# A minibinder against a Serratia tail fiber assembly protein

The starting design was a 66-residue minibinder, modeled against a Caudovirales tail fiber assembly protein from Serratia.

Target: MQHIKNLKRYTPEELFLGENVIYLQDDNGIDWYAAQKLFSPDTVKLAYDESGIICAINSDVSMLWPIGLSVIELNPTKLPKRCLANGEWVFDGKKVSQRIYSAEERMASAEARKNELLASAGKAVAPLQDAVDLDMATEAEKALLADWKKYRVTVNRLDMSAPEINWPVVPGL

Starting design: MTLKEYFMKLSKDRGLGVWVAPKPGKMFFSLKDGYMMIYDPKEKVIALKDPNGEVVWSLTEEELNQ

Modelled complex:
């Protein structure tokens, strides 16, 4: 089972795959393209960052473009069936497990999403409100403005400490 | 001009580095919004793929040299 750590961009003495190719080497100076040959075709390959967060998963190691990452191969039976490269899964040096977030981390993440949605709604409202203020709005624009305003009020009133947060559907989707 | 030469020109003109899959020698560079340009030496084609992996444009050497 191969484990390649801390791949970083470098320039080899000979450009064996040509100019303008991205070359990587690991902590031991092993070239990434050479290392790919050592991986089994029957394993799953994971790319993970310095915190252990899984950033990419593929059975074909050549589809991992792992600048600044480490790559490990695992027997597919050792990968939890729900594992995705979505920031929710960690490699700890031995096994893959789902991230455990504190209540504070969950609340901070929810608050960040709320602020992003409010900012996005503000951008959507501004030109529609200008059209209404200038008596230039179509009936469709007035309706869309109302939808965005309702959406923004709903998002603003959401309780970020609730165990389940019911995010409203974005208008115009 | 060969397809490979044209592919490398496209990457250089955009200032983008190329990734290689040594078996079978496919080459890639990433574009914005999840698009990807691919040179496939076995199929002798350059393809543009969208973020879902669907080919939205392609070019053969014959088409290049018309």
């Amino acid at each position: 089972m191969q484990h390649i750590k801390n791949l970083k961009r470098y320039t080899p003495e000979e450009l064996f795959l040509g100019e303008n190719v991205i070359y990587l080497q690991d902590d031991n100076g092993i070239d990434w393209y050479a290392a790919q040959k050592l991986f089994s075709p029957d394993t799953v390959k994971l790319a993970y960052d310095e915190s252990g967060i899984i950033c990419a998963i593929n059975s074909d190691v050549s589809m991992l473009w792992p600048i600044g990452l480490s790559v490990i191969e695992l027997n597919p039976t050792k990968l939890p069936k729900r594992c995705l490269a979505n920031g929710e899964w960690v490699f700890d040096g031995k096994k893959v497990s789902q991230r455990i977030y504190s209540a504070e981390e969950r609340m901070a993440s929810a608050e960040a999403r709320k602020n992003e949605l409010l900012a996005s709604a503000g951008k959507a409202v501004a030109p529609l409100q200008d059209a209404v203020d200038l008596d230039m709005a179509t009936e469709a624009e007035k309706a869309l403005l109302a939808d965005w305003k309702k959406y923004r009020v709903t998002v603003n009133r959401l309780d970020m400490s609730a165990p389940e947060i019911n995010w409203p559907v974005v208008p115009g989707l | 001009m060969t397809l490979k030469e044209y592919f490398m020109k496209l990457s250089k003109d955009r200032g983008l580095g190329v990734w290689v899959a040594p078996k079978p020698g496919k080459m890639f560079f990433s574009l914005k919004d999840g698009y990807m340009m691919i040179y496939d030496p076995k199929e002798k084609v350059i393809a543009l793929k969208d973020p879902n992996g669907e080919v939205v444009w392609s070019l053969t050497e014959e088409e290049l040299n018309q």

The binder lay across a site made mostly of loops. Its S11, K12 and L16 gathered around target N20, and its V18 formed backbone hydrogen bonds with target N20 and I22. On the binder's first strand, W19 rested against target I22, L24, W65 and I67, and V20 against target L17, V21 and Y33. Binder P22 also met that tyrosine. Binder F28 and M36 covered target W65, with F28 reaching target M63 as well.

All complexes described here were computer models, and every binding outcome was predicted from them, not measured. Each trial was compared with the working design, the best one up to that point.

## 1. L16->A/M36->R

This pair of swaps was predicted to be damaging. Binder L16 had hydrogen-bonded through its backbone to target N20, and binder M36 had lain against target W65. The variant could not be placed reliably, so its contacts were unknown. Shrinking the loop leucine or bringing a charge to a nonpolar contact could each have been costly.

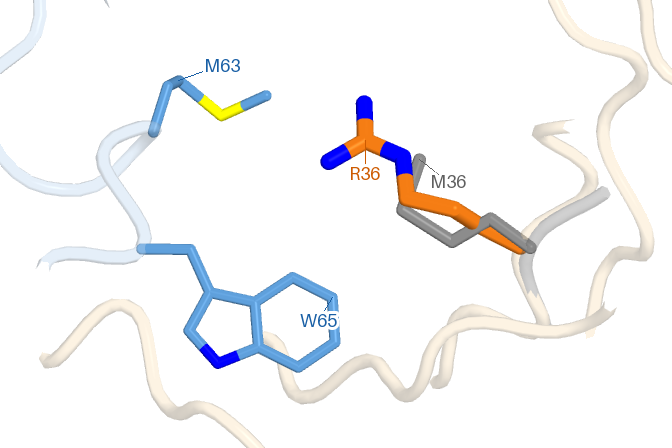
M36->R near target M63 and W65, with the old side chain gray, the new one orange and target residues blue. These views use one predicted model apiece and draw its polar contacts as dashes; the text follows the consensus of the predictions, so the two can differ.

## 2. G17->A/A21->N

The prediction for these swaps was severely damaging. Binder G17 had only grazed target N20 and I22, as binder A21 had target S62. No dependable pose emerged. Glycine permits backbone angles that other residues resist, so its loss may have distorted the loop, though the bulkier asparagine could also have interfered.

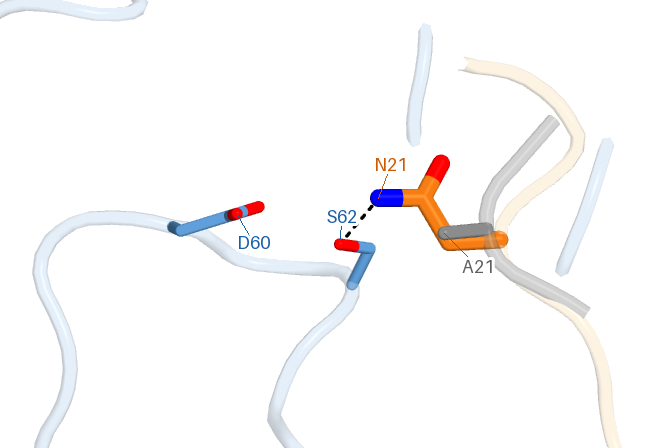
A21->N beside target D60 and S62.

## 3. L16->A/W19->F

Together, these changes were predicted to be highly damaging, and the starting design stayed in place. They reduced both the loop residue next to target N20 and the large ring lying among target I22, L24, W65 and I67. With no trustworthy model of the complex, the loss could not be assigned to either swap.

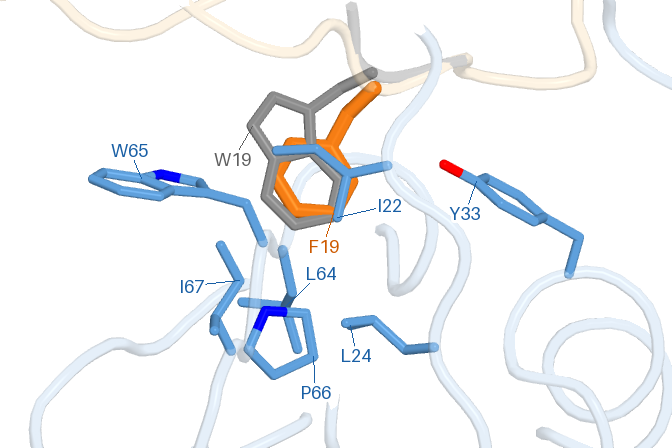
W19->F among target I22, L24, Y33, W65 and I67.

## 4. S11->F/G17->V

A strongly damaging effect was predicted here. Phenylalanine removed the hydroxyl of binder S11, a hydrogen-bonding partner of target N20, while valine put a branched side chain into the neighboring loop. The binder's position became uncertain. Both replacements of G17 had now fared badly, consistent with a need for glycine, although neither was tested alone.

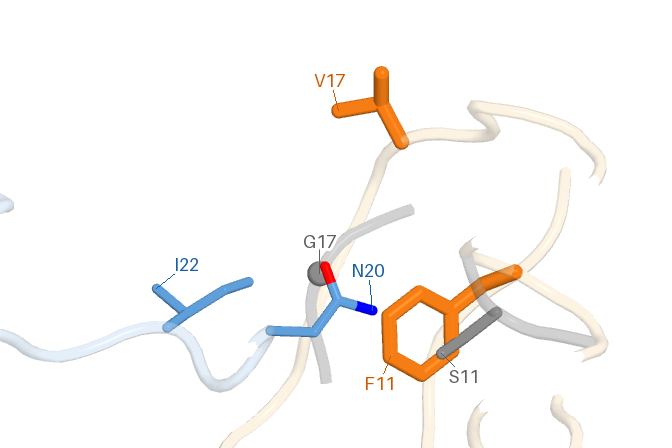
S11->F/G17->V near target N20 and I22, with the variant laid onto the earlier pose.

## 5. S30->P/K32->P

The two prolines were predicted to be advantageous and entered the working design. Binder S30 had hardly reached target W65, whereas P30 packed against it. Position 32 made no lasting contact before or after. Elsewhere, binder V18 gained target V21, and binder V20 lost target Y33.

Proline rings stack well on aromatic faces, which offered a plausible explanation. Stiffening of the backbone by either proline might also have helped.

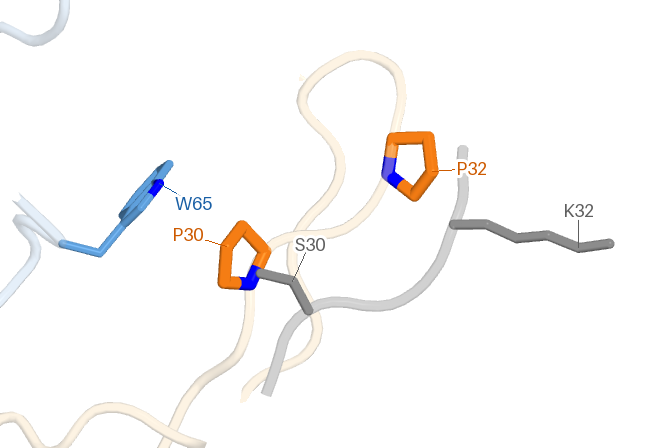
S30->P/K32->P beside target W65.

## 6. V18->F/M36->Y

Introducing these aromatics was predicted to be very damaging. Binder F18 kept the backbone bonds to target N20 and I22 and added packing against N20. Binder Y36 reached target M63 as well as W65, but binder V20 lost target L17. The larger rings may have gained their contacts at the expense of the neighboring fit.

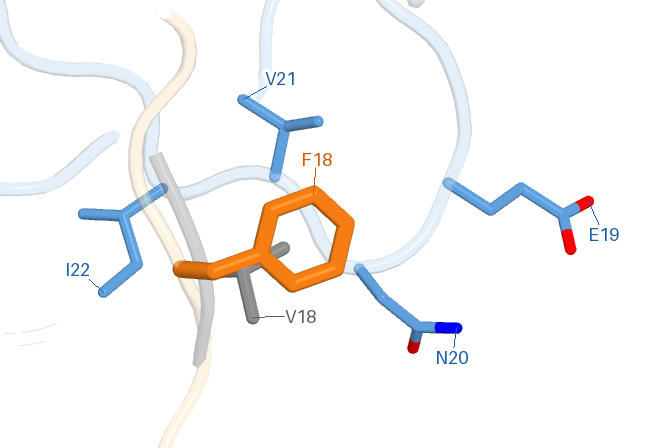
V18->F near target E19, N20, V21 and I22, with the old binder laid onto the new pose.

## 7. L16->H/M36->L

This variant's swaps were predicted to be damaging. Binder H16 merely brushed target N20, and the backbone hydrogen bond was gone, while binder L36 preserved the contact with target W65. Position 16 was therefore the likelier cause. A side chain can influence a backbone bond by setting the shape of its loop.

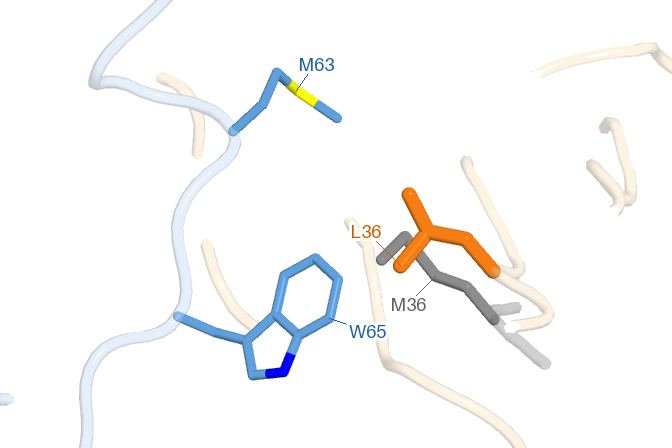
M36->L beside target M63 and W65.

## 8. A21->M/P30->A

Damaging was again the predicted outcome. Binder A21 had by now settled against target S62, and methionine extended that contact to target M63, but binder A30 no longer held target W65. The pose shifted: binder V20 regained target Y33, while binder V18 lost target V21 and binder F28 lost target M63. Either the longer side chain or the missing proline ring could have unseated the binder.

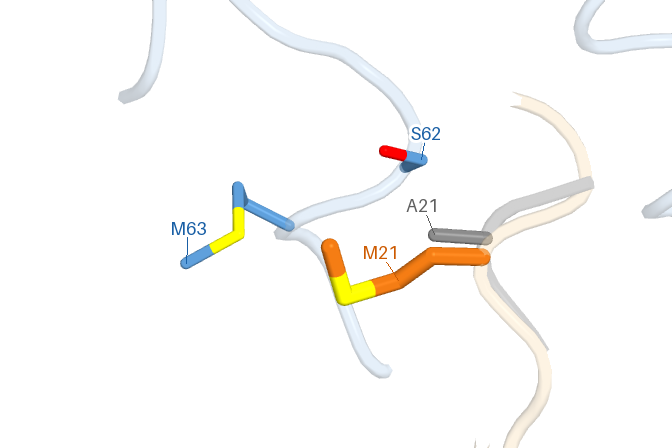
A21->M next to target S62 and M63.

## 9. W19->F/M36->L

This combination was predicted to be advantageous, and both swaps were carried forward. Binder F19 retained target I22, W65 and I67 while giving up L24, and binder L36 stayed on target W65. The contacts alone did not explain the gain, though more compact nonpolar groups may have fitted with less strain.

Each swap had earlier fared poorly alongside a change at binder L16. That pointed to loss of the leucine as the probable liability in trials 3 and 7.

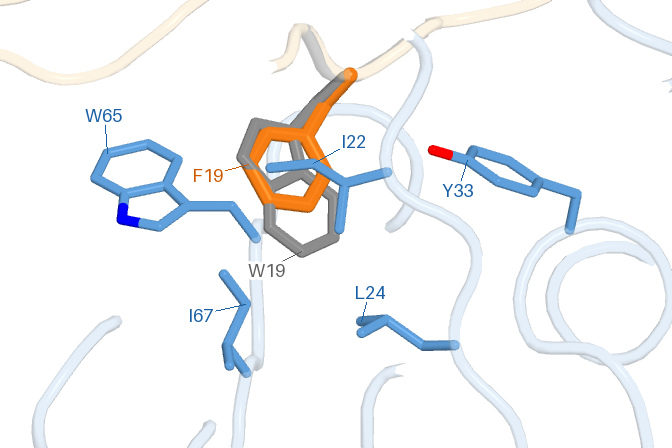
W19->F among target I22, L24, Y33, W65 and I67, with the old binder laid onto the new pose.

## 10. L16->H/F19->I

These swaps were predicted to be severely damaging. Histidine had already accompanied loss of the bond to target N20, and isoleucine now replaced the ring spanning target I22, W65 and I67. No credible pose was found. Hydrophobicity alone may have been insufficient at binder position 19, but the second swap confounded that reading.

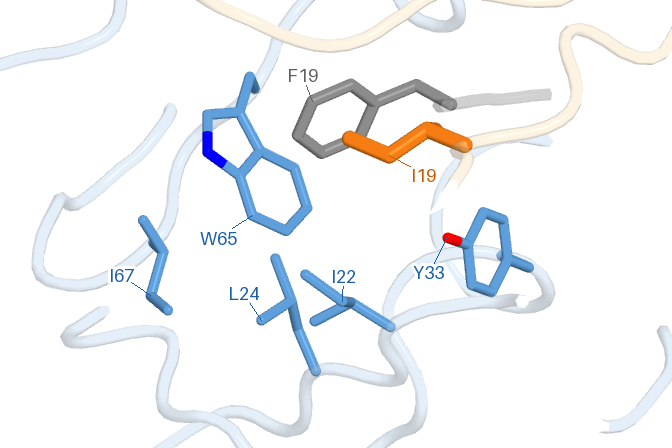
F19->I among target I22, L24, Y33, W65 and I67.

## 11. V18->P/A21->R

The predicted effect was heavily damaging. Binder R21 formed a salt bridge with target D60, hydrogen-bonded to target S62 and packed against S62 and M63. Binder P18, however, kept only the backbone bond to target I22. It still touched target N20 and V21, but binder S11, K12 and L16 all lost their hold on N20.

Proline has no amide hydrogen to donate, which probably broke the backbone pairing. The new salt bridge did not appear to compensate.

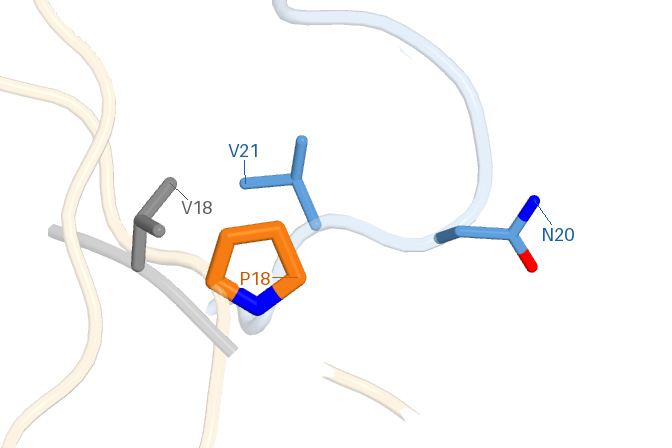
V18->P beside target N20 and V21.

## 12. V20->T/F28->I

Predictions marked this pair as strongly damaging. Threonine placed a hydroxyl where binder V20 had met the nonpolar target L17 and V21. Isoleucine removed the binder's aromatic ring from target M63 and W65. The resulting pose was too uncertain to interpret, but either change could have weakened hydrophobic packing.

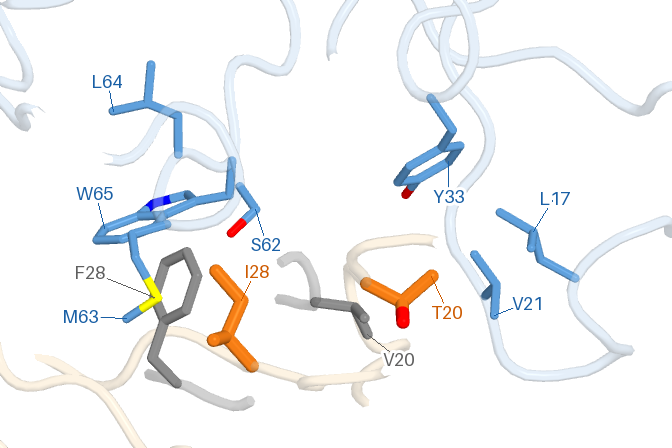
V20->T/F28->I with target L17, V21, Y33, M63 and W65.

## 13. P30->L/L31->A

The two swaps were predicted to be damaging. Binder L30 still lay on target W65, and position 31 had no persistent target contact in either form. Binder F19 gained target L24, binder F28 gained target S62 and binder P32 gained target S120, while binder K12 lost target N20. These contacts gave no clear explanation. Proline's rigidity, or support of the fold by L31, may have mattered.

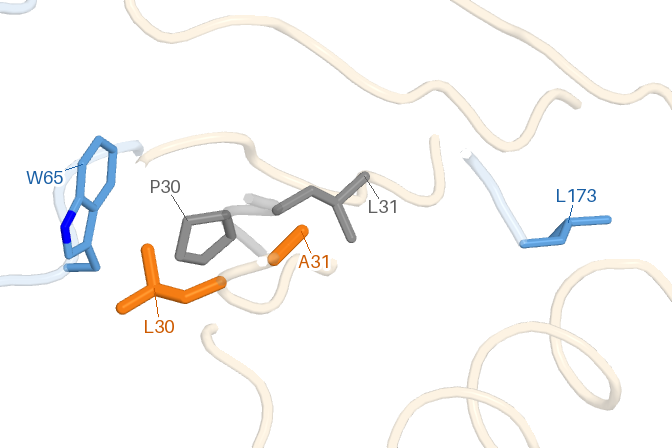
P30->L/L31->A shown with target W65 and L173.

## 14. A21->T/F28->M

A large damaging effect was predicted for this pair. Binder T21 stayed against target S62, but binder M28 held only target M63, losing W65, and the pose moved. A flexible methionine was probably a poor substitute for a flat ring against tryptophan. Threonine's extra bulk may have contributed too.

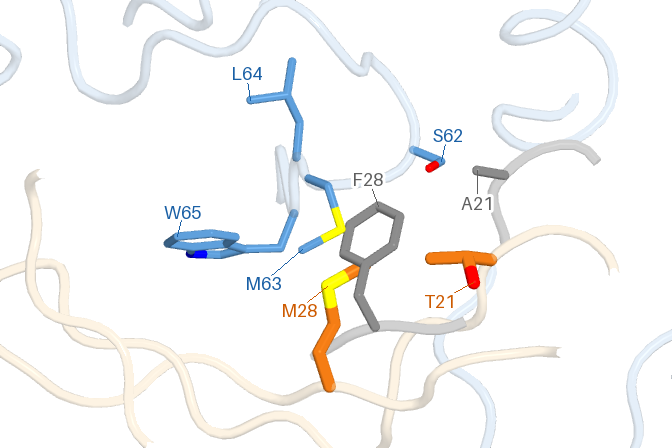
A21->T/F28->M near target S62, M63, L64 and W65.

## 15. L16->F/F28->N

These changes were predicted to be highly damaging. They enlarged the loop residue beside target N20 and offered a small polar amide to target M63 and W65. The modeling yielded no reliable placement. Isoleucine, methionine and asparagine at binder position 28 had all accompanied large predicted losses, suggesting that the ring was important.

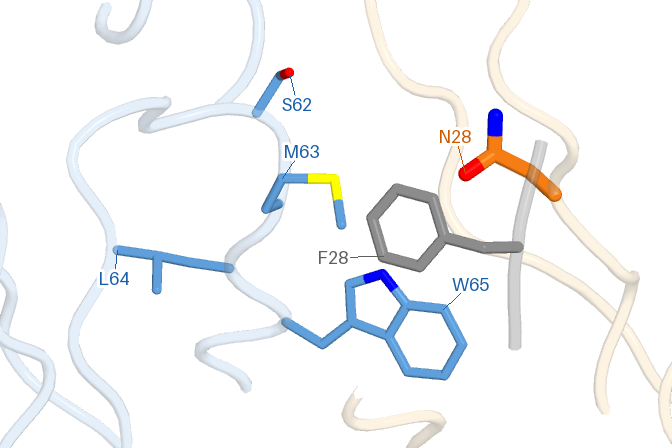
F28->N near target S62, M63, L64 and W65.

## 16. S11->A/P24->S

This pair was predicted to be advantageous and was retained. Binder A11 lost the hydrogen bond to target N20 and barely reached it, and binder K12 also let go. Binder P22 picked up packing against target Y33, while binder position 24 remained without a steady contact.

The serine's hydrogen bond was thus dispensable in the model. Alanine may have stabilized the helix, or removing P24 may have let its loop relax, but the two effects were not separated.

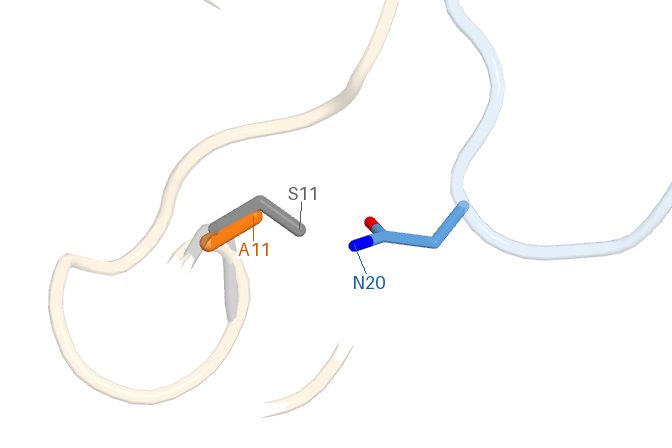
S11->A beside target N20.

## The final design

The best design combined S11->A/W19->F/P24->S/S30->P/K32->P/M36->L. It was predicted to be far better than the start, and its interface was modeled with confidence.

Final design: MTLKEYFMKLAKDRGLGVFVAPKSGKMFFPLPDGYLMIYDPKEKVIALKDPNGEVVWSLTEEELNQ

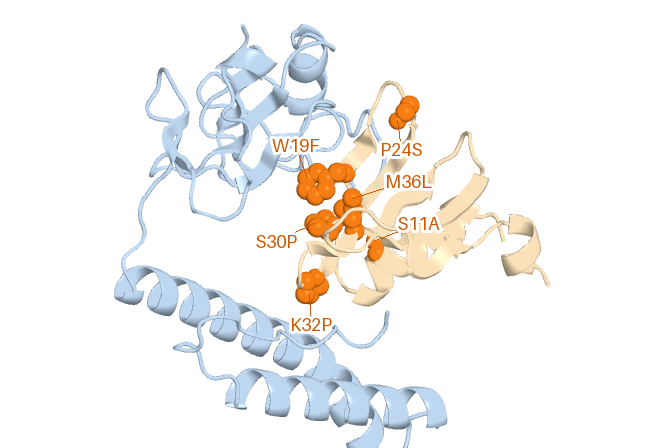
The final complex, with the target pale blue, the binder pale orange and side chains that differ from the start as orange spheres.

## What the target wanted

The predictions favored backbone pairing at target N20 and I22, combined with close nonpolar packing around target W65. Because all swaps came in pairs, preferences at individual positions remained inferences.

The pairing was best served by binder L16, G17 and V18: leucine bonding through its backbone, a flexible glycine, and a modest side chain on a backbone able to donate a hydrogen bond. Binder V20 supplied nonpolar contact with target L17 and V21, and binder P22 met target Y33.

Around target W65, the models preferred phenylalanine at binder positions 19 and 28, proline at 30 and leucine at 36. Binder F19 also covered target I22 and I67, and binder F28 covered target S62 and M63. A small alanine suited binder position 21, beside target S62.

The predictions argued against replacing binder L16 or G17, putting proline or a large ring at 18, enlarging 21, removing the aromatic rings at 19 or 28, and placing polar groups at 20 or 36. Added contacts, even a salt bridge, brought no predicted benefit when the backbone pairing or central packing was disturbed.